A nanobody against ribosomal protein L23a

A tyrosine at the end of a helix marks the site considered here on ribosomal protein L23a, a component of the large ribosomal subunit. A leucine and a lysine precede it, an aspartate follows, and a strand runs nearby.

The target sequence, from Boreoeutheria, is: MKKIEDNNTLVFIVEVKANKHQIKQAVKKLYDIDVAKVNTLIRPDGEKKAYVRLTPDYDALDVANKIGII

The starting binder, a nanobody, is: QVQLVESGGGLVQTGGSLRLSCAASGRTSSLQLMGWFRQAPGKEREFVSSILLSRGKTFYANSVKGRFTISRDNAKNTVYLQMNSLKAEDTAVYYCAATTLLILPEDENTAYSYWGQGTQVTVSS

This is the structural model for those sequences.
Amino acid sequence: MKKIEDNNTLVFIVEVKANKHQIKQAVKKLYDIDVAKVNTLIRPDGEKKAYVRLTPDYDALDVANKIGII
Amino acid sequence: QVQLVESGGGLVQTGGSLRLSCAASGRTSSLQLMGWFRQAPGKEREFVSSILLSRGKTFYANSVKGRFTISRDNAKNTVYLQMNSLKAEDTAVYYCAATTLLILPEDENTAYSYWGQGTQVTVSS
Repeated sequence: MKKIEDNNTLVFIVEVKANKHQIKQAVKKLYDIDVAKVNTLIRPDGEKKAYVRLTPDYDALDVANKIGII
Repeated sequence: QVQLVESGGGLVQTGGSLRLSCAASGRTSSLQLMGWFRQAPGKEREFVSSILLSRGKTFYANSVKGRFTISRDNAKNTVYLQMNSLKAEDTAVYYCAATTLLILPEDENTAYSYWGQGTQVTVSS
């Protein structure tokens, strides 16, 4: 289940080898939304999480509802 | 823990049509993308088409745009590939693939975690 975090941010699971540019491109291509910033974290189990902050003209909860990820 | 089963392959003449199906079973609720790759003899496996399951947004390789159409039936956890105007160069084993990851759909076949057994499509003149 995908998560919404504070600061207008969506959370995704990505490939460990994916860099922030590739993640930004994937979000734009899949969901047609503008991304302000990407931060990543590799979990102890080896999964990589991407924290994708949207630009102010998008609301993360509204986007998540409209694109069906909640 | 996702199983993919393809069907619908076969022999068809140039200009003909085929419809492939891929049924997903198991833990399907976390899948993000499902799609199709193909591999001709002596060639590398290549992206054909995929669909974003949450939105229904579709993606196609340039070589199949306008001829192939991917669709989904979420109630059946099944995706379809309608292949029209088939050419000899479409001859290949077609594989269904799926992933739970956020990835670029055309460029990252290694990021697809689940694969079907493949179904042969042969286009003869």

Every structure and binding verdict here comes from computation rather than experiment. Numbering runs sequentially along each chain and follows no antibody scheme.

In the starting model, the binder's CDR2 loop lies against target Lys29, Leu30, Tyr31, Asp32 and Ile67. CDR3 spans the helix and the stretch from target Phe12 to Glu15, while CDR1 also reaches the helix. Each mutant is made from, and compared with, the best design so far, called the incumbent.

The first mutant, Tyr112Gly, removes a CDR3 ring that has no steady contact with the target. If this mutation were made, binding would probably be severely compromised. The model finds no reliable bound arrangement. No lost contact explains this, although the tyrosine may support the loop in this sequence.

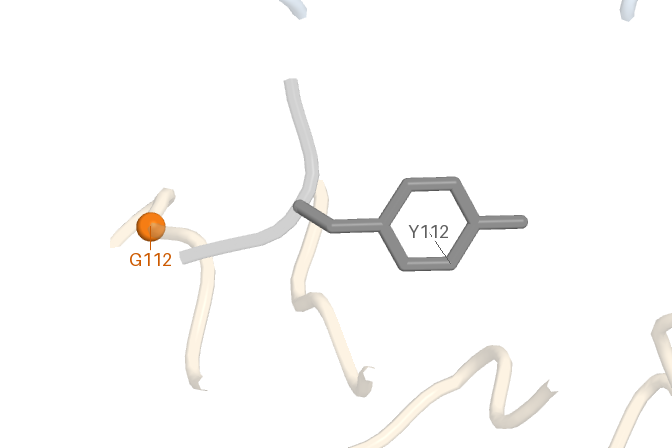
Tyr112Gly is laid onto the incumbent's pose, with old side chains gray, new ones orange and target residues blue in the close-ups, though none of the target is near enough to draw here. Only one of the repeated predictions is pictured each time, with dashes for its possible hydrogen bonds; only those that persist from model to model count as bonds in the text.

Leu101Ile and Glu106Asp alter two CDR3 residues: the leucine rests against target Ile13, Val14 and Glu15, and the glutamate forms a salt bridge with target Lys29. With both installed, the binder is predicted to prove far inferior. It cannot be placed with confidence. Earlier branching or a shorter acidic reach could each spoil the fit, conservative as both seem.

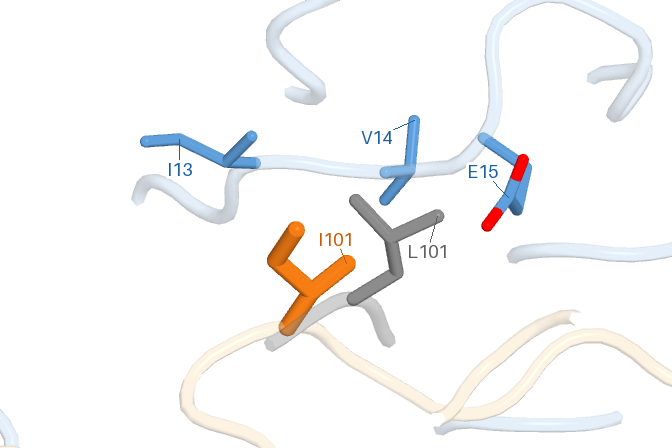
Leu101Ile is shown with target Ile13, Val14 and Glu15.

Gln32Leu replaces a CDR1 glutamine that hydrogen-bonds to target Lys2 and Tyr31. Here the call is that predicted binding is up. The leucine only grazes Tyr31, while binder Ser54 gains contact with target Gly68 and binder Leu102 loses target Leu30. A nonpolar side chain may suit this hydrophobic margin better than an amide that must shed water. This mutant becomes the incumbent.

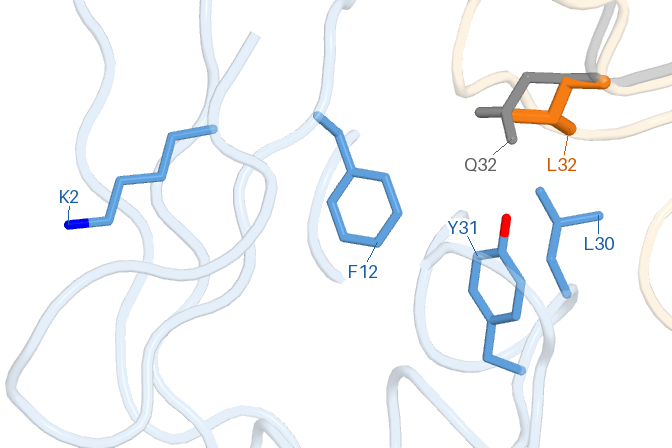
Gln32Leu is shown with target Lys2, Phe12, Leu30 and Tyr31.

Tyr112Gly is now tried alongside Leu32, with the tyrosine still making no steady target contact. The mutation is a large loss for predicted binding. Again no dependable complex emerges, so Leu32 does not appear to compensate for the missing ring.

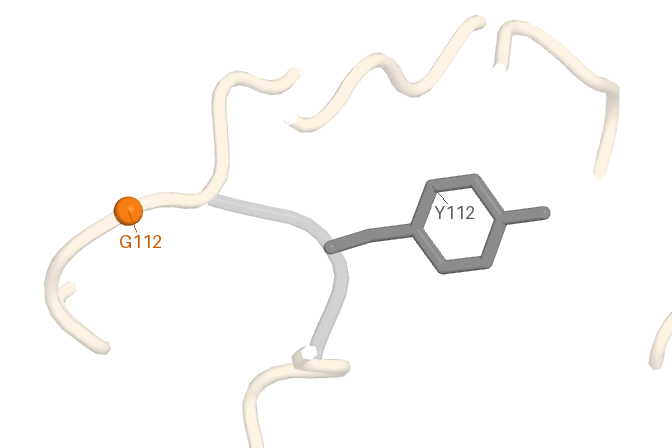
Tyr112Gly is laid onto the incumbent's pose, with no target residue close enough to draw.

The next mutant combines Arg55Met and Leu102Trp. In CDR2, Arg55 hydrogen-bonds to the backbone of target Leu30 and Tyr31, lies against Tyr31 and Ile67, and pairs with Asp32. In CDR3, Leu102 nestles among target Phe12, Val14, Ala26 and Val27 and shares a backbone hydrogen bond with Ile13. If both mutations were made, binding would probably be much weaker. No trustworthy pose results. Methionine cannot reproduce the arginine's polar bonds, and tryptophan may overfill the hollow between strand and helix.

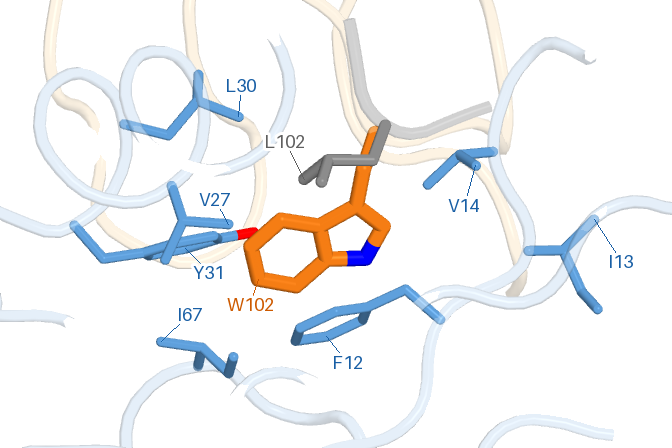
Leu102Trp is shown with target Phe12, Ile13, Val14, Val27, Leu30, Tyr31 and Ile67.

Leu101Lys puts a charge where leucine meets target Ile13, Val14 and Glu15. With it installed, the binder is expected to prove about equivalent. The lysine keeps those contacts and adds a salt bridge to Glu15, while binder Glu108 pairs with target Lys17. Such bridges may barely repay the cost of displacing water. The incumbent stays.

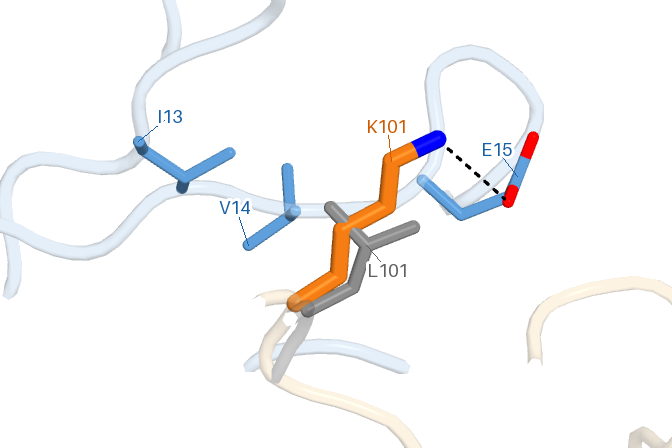
Leu101Lys is shown with target Ile13, Val14 and Glu15.

Leu101Lys returns at the same patch together with Thr100Asp, which replaces a CDR3 threonine lacking any steady target contact. The computed call for the pair is that binding is up. Lys101 keeps the leucine's neighbours, and Asp100 just brushes target Ile13. Because the lysine alone is neutral, the aspartate seems to make the difference, by itself or with the lysine, though the contacts do not show how. Both mutations are carried forward.

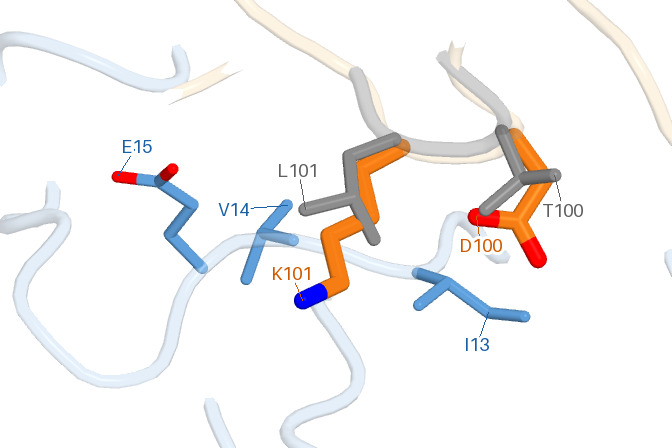
Leu101Lys and Thr100Asp are shown with target Ile13, Val14 and Glu15.

Leu32Ala shortens the CDR1 residue grazing target Tyr31, and Leu102Gln changes the occupant of the hollow between strand and helix. The pair is a large loss for predicted binding. The model cannot settle on a complex, plausibly because a polar amide is costly to bury there, although the alanine may contribute.

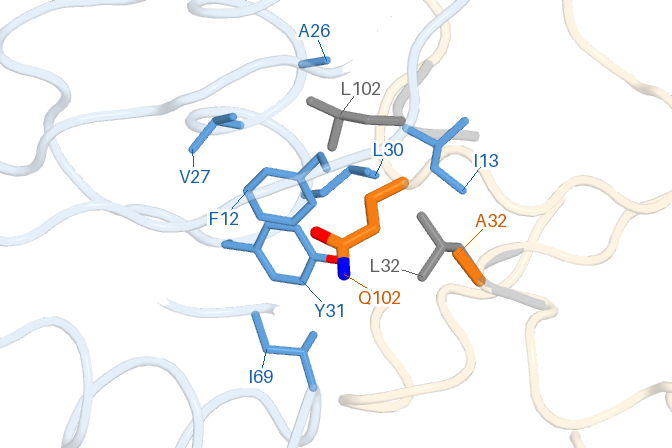
Leu102Gln and Leu32Ala are laid onto the incumbent's pose beside target Phe12, Ile13, Ala26, Val27, Leu30, Tyr31 and Ile69.

Arg55Val replaces the arginine bonded to the helix end, and Phe59Leu replaces a CDR2 ring lying on target Lys29 and Leu30. If these mutations were made, binding would probably be compromised. Val55 touches only target Ile67, and Leu59 only Lys29. Losing the polar bonds and the ring's cover over Leu30 likely outweighs a new bridge from binder Lys101 to target Glu15.

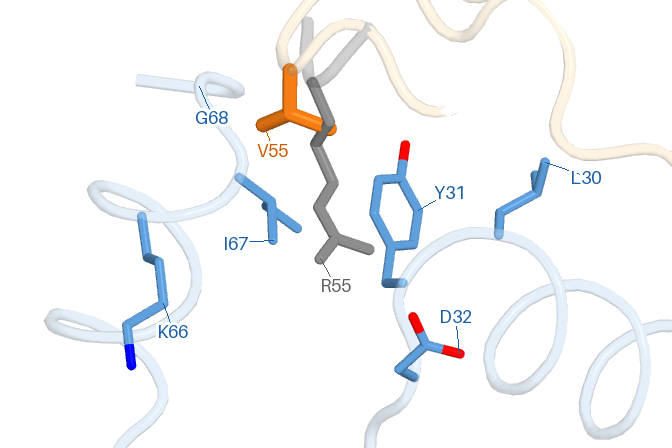
Arg55Val is shown with target Leu30, Tyr31, Asp32, Lys66, Ile67 and Gly68.

Phe59Asn and Leu102Val change both the ring on target Lys29 and Leu30 and the leucine in the hollow. With these installed, the binder is predicted to prove much poorer. Its position on the target becomes uncertain. Both mutations remove nonpolar surface, so either could be responsible.

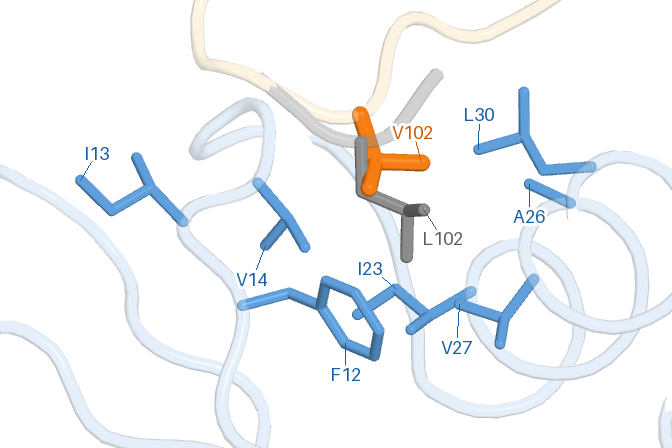
Leu102Val is shown with target Phe12, Ile13, Val14, Ile23, Ala26, Val27 and Leu30.

Leu33Ile alters a CDR1 contact with target Leu30, while Lys101Tyr alters the residue against target Ile13, Val14 and Glu15. The call here is that predicted binding is down. Both new side chains keep those partners, but binder Leu104 loses target Lys29 and binder Leu102 regains Leu30. CDR3 may shift, yet the contacts offer no clear explanation.

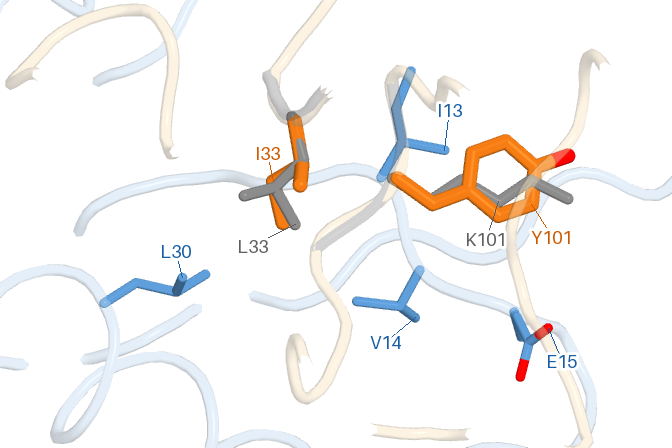
Lys101Tyr and Leu33Ile are shown with target Ile13, Val14, Glu15 and Leu30.

Ser54Gln changes a CDR2 serine that hydrogen-bonds to the backbone of target Ile67 and touches Gly68, and Pro105Thr changes a CDR3 proline resting on target Lys29 and Leu30. Together they are a loss for modelled binding. Gln54 touches the same residues without the hydrogen bond, Thr105 has no steady contact, and packing rearranges elsewhere. The serine's short reach, the proline's rigidity or both may matter.

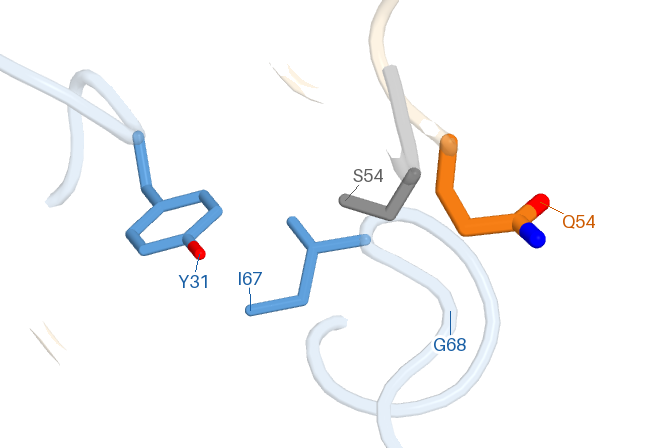
Ser54Gln is shown with target Tyr31, Ile67 and Gly68.

Glu108Met and Tyr112Gly change two CDR3 residues, neither in steady contact with the target. If both were made, binding would probably be improved. Neither new residue engages the target either. Binder Thr110 gains a hydrogen bond to target Glu15, but binder Glu106 loses its bridge to Lys29, and binder Asp100 approaches the like-charged target Glu47.

These contacts do not readily explain the gain. Since Tyr112Gly alone fares badly in earlier backgrounds, its effect seems to depend on the rest of the loop, where Met108, Asp100 or Lys101 may accommodate it. This mutant becomes the incumbent.

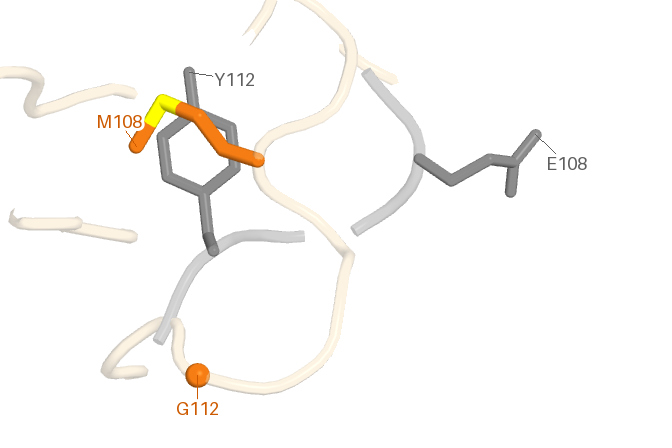
Glu108Met and Tyr112Gly are shown with the old binder laid onto the new pose and no target residue close enough to draw.

Lys57Ser and Phe59Leu both fall in CDR2. The lysine hydrogen-bonds to the backbone of target Lys29 and pairs with Asp32, and the ring covers Lys29 and Leu30. With both mutations installed, the binder is expected to prove far inferior. Ser57 makes no steady contact, Leu59 retains only Lys29, and binder Arg55 also loses its bridge to Asp32. Depriving that aspartate of both partners is a likely cause, though not an isolated one.

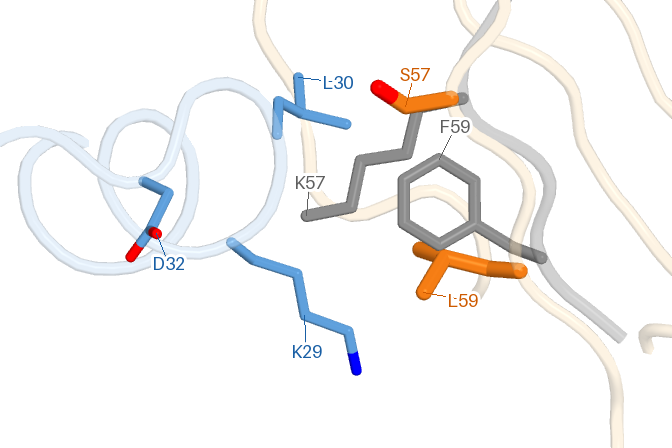
Phe59Leu and Lys57Ser are shown with target Lys29, Leu30 and Asp32.

Leu102Ile moves a single branch in the side chain lodged among target Phe12, Val14, Ala26 and Val27. The call is that predicted binding is sharply down. Isoleucine keeps the strand-side contacts and backbone bond but trades Ala26 and Val27 for Leu30 and Tyr31, and binder Ser54 lets go of target Ile67 and Gly68. As the two side chains are equal in size, the hollow appears to select for shape.

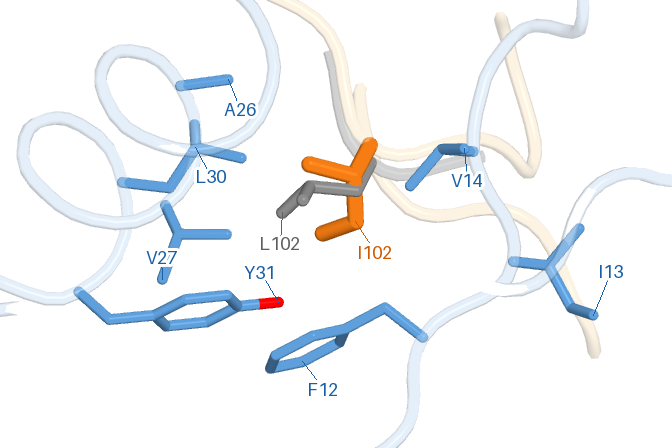
Leu102Ile is shown with target Phe12, Ile13, Val14, Ala26, Val27, Leu30 and Tyr31.

Arg55Ile replaces the arginine at the helix end, and Ile103Phe enlarges a CDR3 residue touching target Glu15. The pair is a large loss for predicted binding. Phe103 still meets Glu15, although binder Thr110 loses its hydrogen bond there, and Ile55 keeps only target Ile67. As with valine, the missing polar bonds at position 55 are a plausible cause, but the phenylalanine may share the blame.

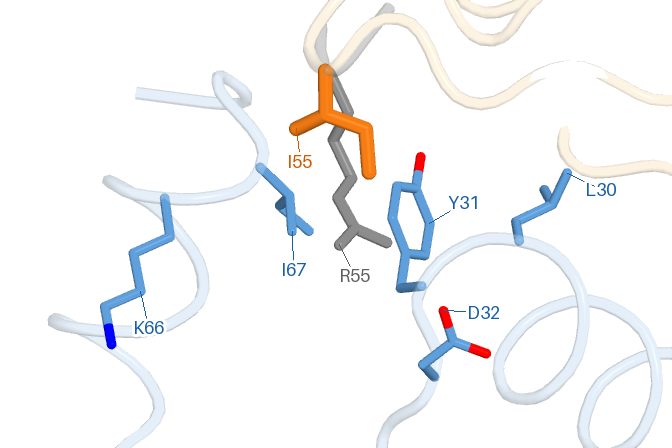
Arg55Ile is shown with target Leu30, Tyr31, Asp32, Lys66 and Ile67.

The best design overall carries Gln32Leu, Thr100Asp, Leu101Lys, Glu108Met and Tyr112Gly. Its interface is modelled with confidence, and it is predicted to bind far better than the starting nanobody.

Its sequence is: QVQLVESGGGLVQTGGSLRLSCAASGRTSSLLLMGWFRQAPGKEREFVSSILLSRGKTFYANSVKGRFTISRDNAKNTVYLQMNSLKAEDTAVYYCAATDKLILPEDMNTAGSYWGQGTQVTVSS

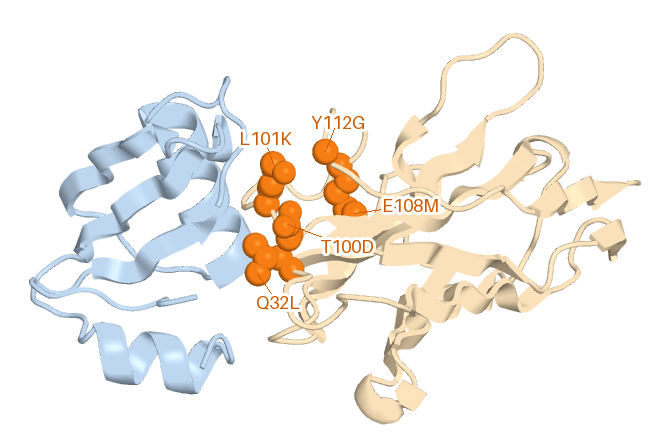
The whole final complex has the target in pale blue, the binder in pale orange and the side chains that differ from the start as orange spheres.

The predictions favor a binder with leucine at position 102, fitted between the target's strand and helix and bonded through its backbone to Ile13. At the helix end, they favor the long, positive side chains of binder Arg55 and Lys57, which reach both the target backbone and Asp32. Binder Leu33, Leu52, Phe59 and Pro105 supply nonpolar cover around target Leu30, and the small Ser54 bonds to the backbone of target Ile67. Of these positions, only 102 is tested alone.

Around this core, the predictions favor leucine at binder position 32 and aspartate at 100 beside lysine at 101, and they accept glycine at 112 only in the loop that also carries Met108. They argue against reshaping Leu102, stripping the charges that face target Asp32, or thinning the cover over target Leu30.